Mutating an antibody Fv against an Lrp/AsnC ligand binding domain

A glutamate at the end of a target helix stood out at this site, because both antibody chains converged on it. The target was an Lrp/AsnC ligand binding domain-containing protein from the Terrabacteria group, possibly just one domain of it. All structures here were modelled, so every effect on binding is a prediction rather than a measurement.

Target: MISAVILIEAEPSAIADLAERIVEIDRVSEVYSVTGEFDLVVMVRVNKHEDLADVVTGSIARLDGIRRTHSMVAFRSYRDADFAWDFD

Starting Fv: VH: QVQLVQSGAEVKKPGASVKVSCKASGYTFGNYEINWVRQATGQGLEWMGGMIFDSGDTGYAQKFQGRVTMTTNTAISTAYMELSSLRSEDTAVYYCVRIKVVNVSGAPLFFIRPWGQGTLVTVSS VL: QSVLTQPPSASGTPGQRVTISCSGSSSLGEGFEVSWYQQLPGTAPKLLIYSNNRRKSGVPDRFSGSKSGTSASLAIGGLQSEDEADYYCAANIGEYSAALVFGGGTRLTVL

Modelled complex:
């Protein structure tokens, strides 16, 4: 299981629509609307690295209103029991 | 595209068992729960239970405890529901459904899709 | 076991707005999220609305959902003959895995 964090900078008017479309993408496990340089933080879990590319380039990058994305593949995940369902 | 394709209709006698299959395609089978829902003719939808992928544990609705068994064969991306000690009131269409869970700012969001096409099980003398 | 209660039927004429209610029992509290499904005759249910008021991709915007307290509602504006179907609300009462409850369903007739 490979986890990745996808940071998305978006047109301000598109953030809500993007979040709604991103939650429907298979392999997306968490979506956060955030402040700062990026607008959305998206957590993705896949079995293979090529599946990550399919999510980022095949699904996320095709959505309207994205200015840029920044993908970070996790080396390790740390889990609190209270958030166990976040990391199936 | 994500699809769930179920086995064909079955006719059974009271007291028998039925095993319905649900073959998944278009996603990695082991990453999502499969649940089972049935619908008697002219009636509403009734959740039967599902399998928890992380542990392989099952959660069955109390009404079906002791009569239902849900299993998977991950090698062929197939889920199974077996219902034993059949009665006439078990006549229904049986659906498999995929459950997706996504955390949105700390709150879980559940998608119950896609649904299989349904399997008619008829229990008659 | 009416944890979610729906009217058994509803009706309207083409172009009208129809609402279908879904009332949760007090045992659910107010924090549960509702989804809505359309079932055309002879077919499997299809997701319309999730998270109380979010339309699934591809669902016409004349379908909308809302929730206040333990009461939820599906609204269908600009009613069309193809909207004649059974409509179900649903909620998940499980914590880490699904434990689903469905409303009894509402048969919508387009007159």
């Amino acid at each position: 299981m490979i986890s990745a964090v996808i940071l998305i900078e978006a047109e301000p008017s598109a953030i809500a629509d993007l979040a709604e479309r991103i939650v429907e993408i298979d392999r997306v496990s968490e979506v956060y609307s955030v402040t700062g340089e990026f607008d959305l933080v998206v957590m993705v879990r896949v079995n293979k690295h090529e599946d990550l590319a399919d999510v980022v380039t095949g699904s996320i990058a095709r959505l309207d209103g994205i200015r840029r994305t920044h993908s970070m593949v996790a080396f390790r995940s740390y889990r609190d029991a209270d958030f166990a369902w976040d990391f199936d | 595209q994500v699809q769930l394709v179920q086995s064909g209709a079955e006719v059974k006698k009271p007291g028998a068992s039925v095993k319905v299959s649900c073959k998944a395609s278009g996603y990695t089978f082991g990453n999502y729960e499969i649940n089972w829902v049935r619908q008697a003719t002219g009636q509403g939808l009734e959740w039967m239970g599902g399998m928890i992928f992380d542990s392989g544990d099952t959660g069955y609705a109390q009404k079906f405890q002791g009569r239902v068994t849900m299993t998977t064969n991950t090698a062929i991306s197939t889920a199974y529901m077996e219902l034993s000690s059949l009665r006439s009131e078990d006549t229904a269409v049986y659906y498999c459904v995929r459950i997706k869970v996504v955390n949105v700012s700390g709150a879980p969001l559940f998608f119950i899709r896609p649904w299989g096409q349904g399997t008619l099980v008829t229990v008659s003398s | 076991q009416s944890v979610l209660t729906q009217p058994p039927s509803a009706s309207g004429t083409p172009g009208q707005r129809v609402t279908i209610s879904c009332s949760g029992s007090s045992s659910l509290g107010e924090g549960f999220e509702v989804s809505w499904y359309q079932q055309l005759p002879g077919t499997a249910p299809k997701l319309l609305i999730y998270s109380n008021n979010r339309r699934k991709s591809g669902v016409p915007d004349r379908f909308s959902g809302s929730k206040s307290g333990t009461s939820a509602s599906l609204a269908i504006g600009g009613l069309q003959s193809e909207d004649e179907a059974d409509y179900y609300c649903a909620a998940n009462i499980g914590e880490y895995s699904a434990a689903l409850v469905f409303g009894g369903g509402t048969r919508l007739t387009v007159l």

Numbering runs sequentially along each chain. Antibody residues are marked VH or VL, and unmarked residues belong to the target. That glutamate was E24, followed by a loop (I25 to V28) and a strand (S29 to S33). VH CDR-H3 paired with the strand and covered V23, while VL CDR-L2 faced the helix. Each mutant was built on the best design so far and compared with it.

The first mutant was VH S105N in CDR-H3, where the serine made a backbone-to-backbone hydrogen bond with V31. It was a better predicted binder and was carried forward. The asparagine kept that bond and added hydrogen bonds to S33, including its backbone, although VL R54 lost its salt bridge with E20. The longer amide probably extended the polar pairing along the strand.

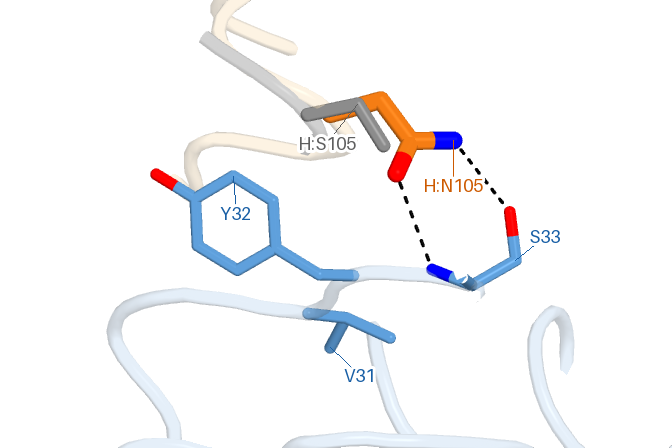
VH S105N beside target V31, Y32 and S33, with the old side chain gray, the new one orange and target residues blue. In every panel, a dashed line is a polar contact in that particular model; a bond that most other predictions lack is treated as absent in the text.

Next door, VH G106V replaced a glycine that only grazed target Y32. Predicted affinity was far lower, and the mutation was dropped. No reliable binding pose emerged. Glycine allows backbone angles that valine resists, so the loop may have needed that freedom.

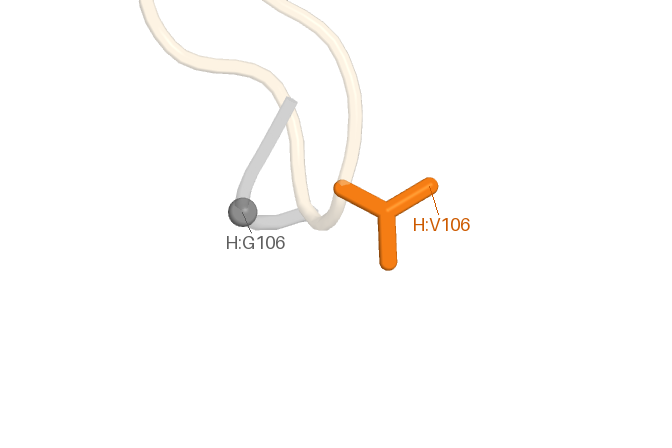
VH G106V laid onto the earlier design's pose, with no target residue close enough to draw.

VH R113Y in CDR-H3 was paired with VL S57V in CDR-L2. The arginine hydrogen-bonded to the E24 backbone, while the serine lay against R21 and bonded to E24 through both backbone and side chain. The pair was predicted to be neutral and was not kept. The tyrosine preserved the arginine's bond, and the valine retained its backbone bond and packed against E24. VH K100 also reached the E24 backbone, so these contacts may have offset those lost.

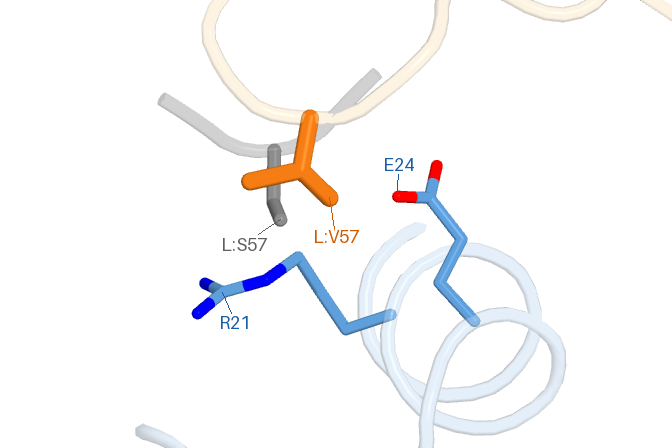
VL S57V with target R21 and E24.

VH R113Y was then combined with VL Y50R. This framework tyrosine rested on V23 and E24 and hydrogen-bonded to E24 and the E20 backbone. Predicted affinity was about the same, and neither mutation was retained. VL R50 formed salt bridges with E20 and E24, and VL R54 regained its bridge to E20, but VH Y113 scarcely reached E24. The new charge pairs may only have compensated for lost packing and hydrogen bonds.

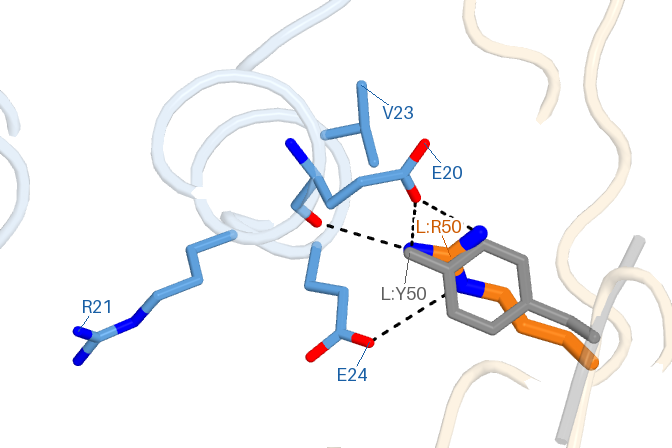
VL Y50R among target E20, R21, V23 and E24.

VH V102W changed a CDR-H3 valine that sat against V28 and S29. This was predicted to weaken binding severely and was discarded. The complex could not be modelled with confidence. An indole was plausibly too bulky so near the strand pairing.

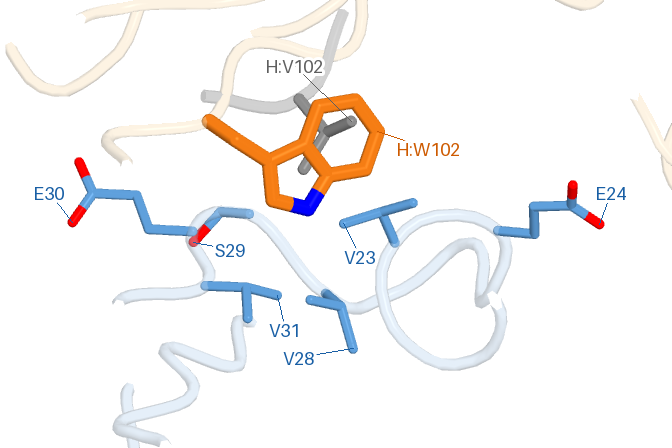
VH V102W near target V23, E24 and V28 to V31.

The following mutant carried VH G26R and VH N105R. The CDR-H1 glycine brushed R27, and the asparagine bonded to V31 and S33. It was a far poorer predicted binder and was abandoned. With no dependable pose, the cause remained open. Positive charge near R27, loss of a glycine and loss of the asparagine's amide were all candidates.

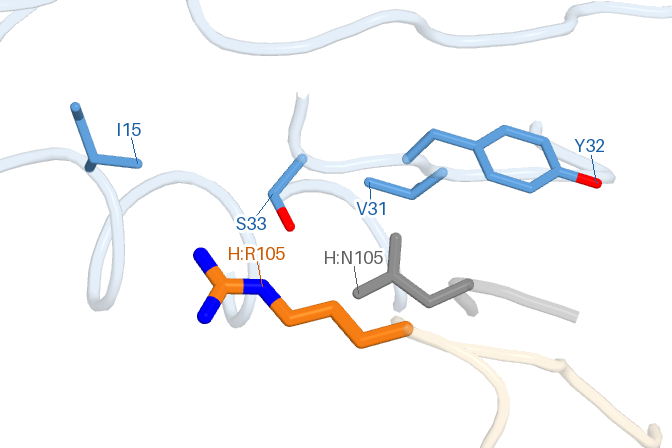
VH N105R laid onto the earlier design's pose, with target I15, V31, Y32 and S33.

VL K56R swapped a CDR-L2 lysine that made marginal contact with R21 and E24. It was expected to leave affinity essentially unchanged and was not adopted. The arginine only skimmed E24, suggesting that neither basic side chain was placed for a useful salt bridge.

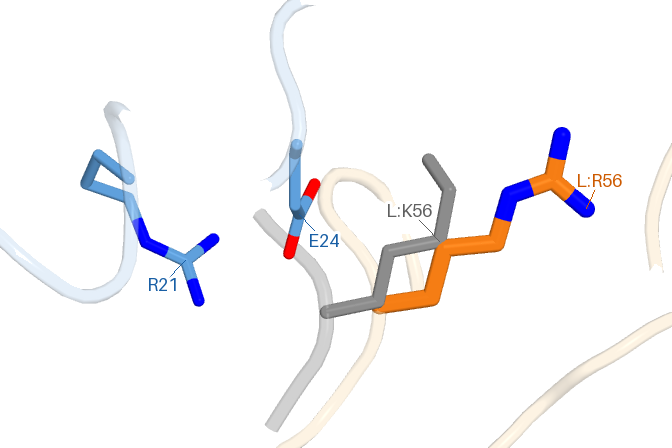
VL K56R near target R21 and E24.

That same lysine was changed by VL K56F, together with VH T28I in CDR-H1, where the threonine hydrogen-bonded to N47. The pair was predicted to strengthen binding, and both mutations were kept. The phenylalanine packed against E24 and the isoleucine against N47, while VH R113 lost its bond to the E24 backbone. Polar side chains have carbon surfaces too, and covering these may have helped, though neither mutation was tested alone.

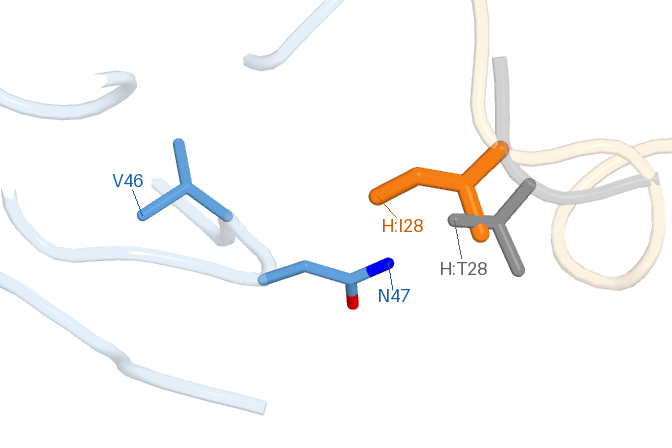
VH T28I beside target V46 and N47.

VH R98G removed the arginine at the base of CDR-H3 that formed a salt bridge with D26. It was predicted to be neutral, and the arginine stayed. The glycine had no stable contact, and the pose shifted. The VH V2 backbone bonded to D26 and VH Y27 met R27 and R45, while contacts from VH I28, VH Y32 and VH V102 were lost. The rearrangement apparently made up for the missing bridge.

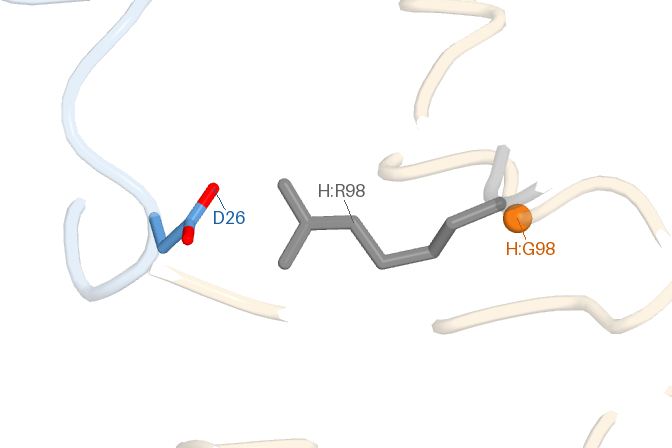
VH R98G with target D26.

VH R98Y replaced the same bridging arginine, alongside VH V104H, at a CDR-H3 valine that hardly reached V23 and V31. Predicted affinity was little changed, so the pair was set aside. The tyrosine found no lasting partner, but the histidine packed against both target valines. The pose moved again, bringing the VH V2 backbone to D26 and VH Y27 to M1 and N47 at the expense of VH I28 and VH V102 packing. Gains and losses may have cancelled.

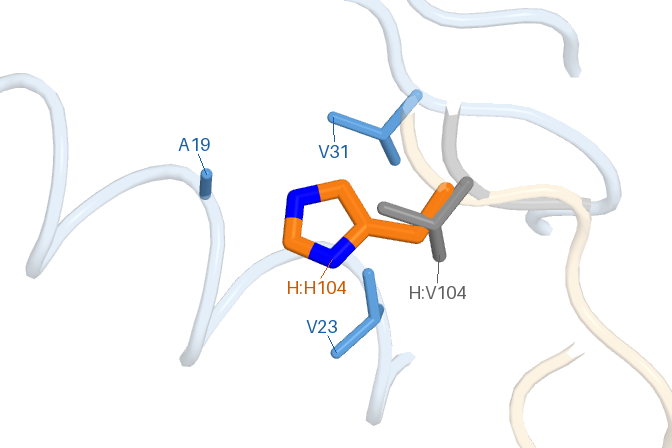
VH V104H with target A19, V23 and V31.

VH V102I and VH G106D came next, altering the valine on V28 and S29 and the glycine near target Y32. They were expected to reduce affinity sharply and were rejected. No trustworthy pose was found. Losing the glycine could have been enough, given VH G106V, so the effect of isoleucine itself remained unknown.

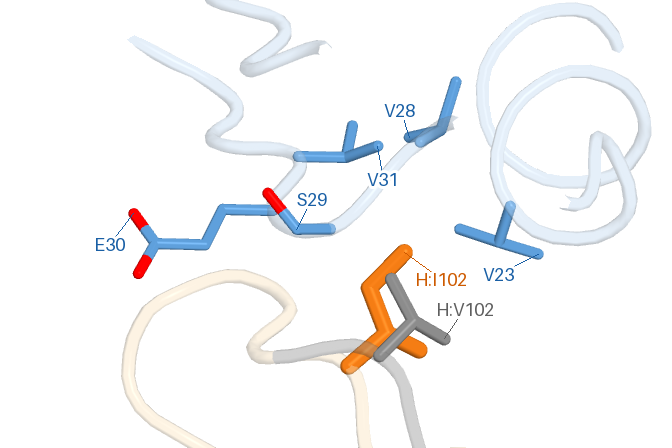
VH V102I with target V23 and V28 to V31.

VH V104L revisited the valine that fell just short of V23 and V31. This mutation was predicted to be beneficial and joined the best design so far. The leucine packed against both residues, with no other contact changes noted. Its extra reach probably let it bury more of this small hydrophobic patch.

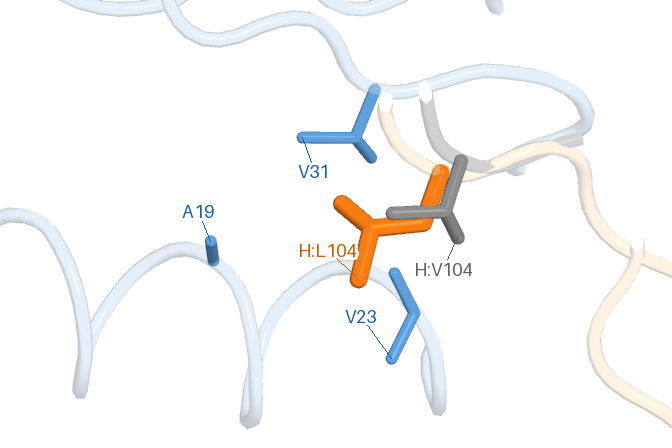
VH V104L with target A19, V23 and V31.

VH I28L and VL S57N changed the isoleucine resting on N47 and the serine bonded to E24. The mutant was a comparable predicted binder and was not taken further. The leucine lost steady contact, and the asparagine kept only the backbone bond to E24. In a shifted pose, VH F29 met M1 and VH K100 traded the V23 backbone for that of D26, while VH Y32 and VH V102 each lost contact with the target loop. This looked like another even exchange.

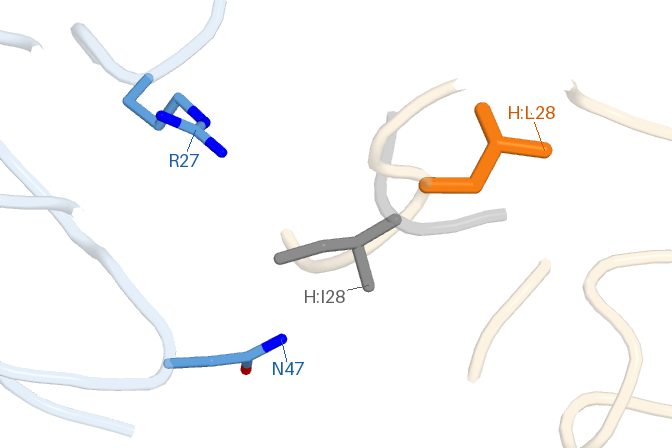
VH I28L near target R27 and N47.

VH V102E put a charge in place of the valine, which now touched V23, V28 and S29. It was predicted to be strongly deleterious and was discarded. The modelling gave no convincing pose. A carboxylate probably suited this partly hydrophobic spot poorly, especially on an acidic face. Together with the tryptophan result, this suggested a need for something compact and nonpolar.

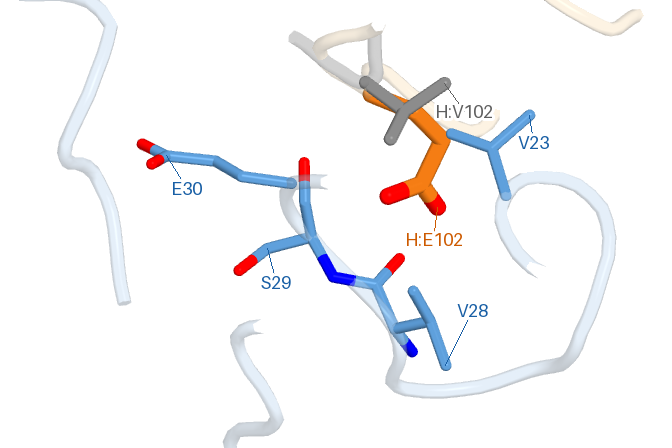
VH V102E with target V23, V28, S29 and E30.

VH N31D was combined with VL S57F. The CDR-H1 asparagine lightly touched M1, and the serine still bonded to E24 through backbone and side chain. The pair was expected to enhance affinity and was carried forward. The aspartate formed a salt bridge with R45, while the phenylalanine kept just the backbone bond to E24. The pose shifted, so that VH I28 moved from N47 to R45, the VH G26 backbone bonded to R27, and VH K100 took up the D26 backbone as VH Y32 left it. The bridge was an appealing explanation, but the mutations were not separated.

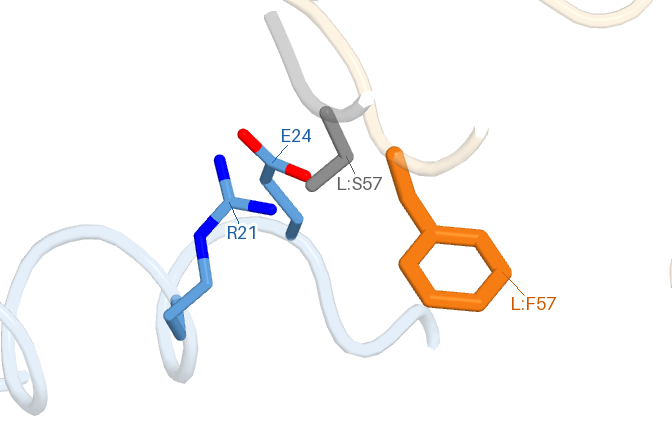
VL S57F with target R21 and E24.

VH Y32L was tried with VH R98G. The CDR-H1 tyrosine had only glancing contact with V28 and S29, and the arginine still bridged to D26. Predicted affinity was lower, and neither was kept. Neither new residue held a steady contact. VH V2 and VH Y27 reached D26 and R27, but VH I28 left R45, VH N103 lost its bond to target Y32, and VL R55 lost its bond to R21. Because VH R98G had been neutral before, losing the tyrosine may have mattered, though the background had also changed.

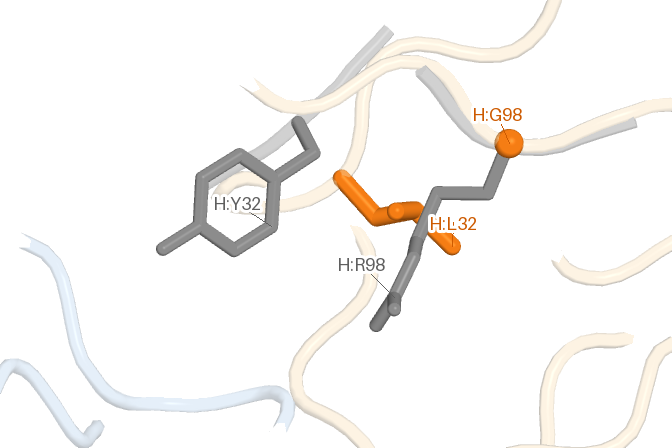
VH Y32L and VH R98G, with the old binder laid onto the new pose and no target residue close enough to draw.

The best design overall was the one completed by VH N31D and VL S57F, which also carried VH T28I, VH V104L, VH S105N and VL K56F. It was a far better predicted binder than the starting Fv, although its modelled interface was only moderately confident.

Final Fv: VH: QVQLVQSGAEVKKPGASVKVSCKASGYIFGDYEINWVRQATGQGLEWMGGMIFDSGDTGYAQKFQGRVTMTTNTAISTAYMELSSLRSEDTAVYYCVRIKVVNLNGAPLFFIRPWGQGTLVTVSS VL: QSVLTQPPSASGTPGQRVTISCSGSSSLGEGFEVSWYQQLPGTAPKLLIYSNNRRFFGVPDRFSGSKSGTSASLAIGGLQSEDEADYYCAANIGEYSAALVFGGGTRLTVL

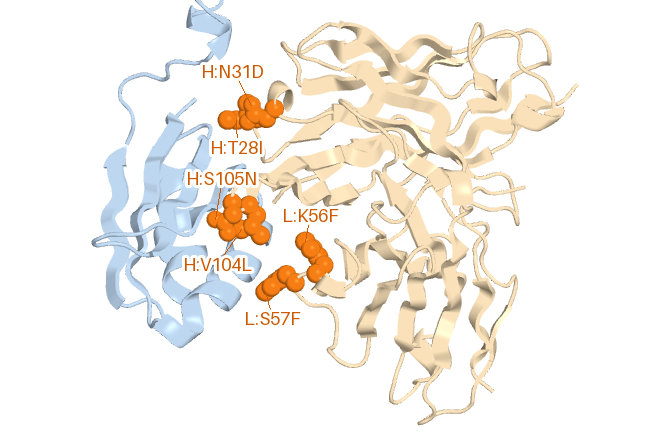
The whole final complex, with the target pale blue, the binder pale orange and side chains that differ from the start as orange spheres.

For this target, the predictions favored a CDR-H3 that paired with the S29 to V31 backbone through VH N103 and VH N105, with the latter's amide reaching S33. They favored hydrophobic cover for V23 and V31, using leucine at VH 104 and a compact valine at VH 102, with VH L109 and VH F111 also on V23. VH K100 held the backbone of the neighboring loop.

Around E24, the preferred design used aromatic packing from VH F111, VL Y50 and VL F56, plus a backbone bond from VL 57, where several side chains were tolerated. Near R45 it used isoleucine at VH 28 and aspartate at VH 31, each supported only as half of a pair. VH R98 and VH R113 bridged to D26, though extra salt bridges did not reliably raise predicted affinity. The predictions argued most strongly against a bulky or acidic residue at VH 102 and against replacing VH G106. The combinations VH G26R with VH N105R, and VH Y32L with VH R98G, were also disfavored.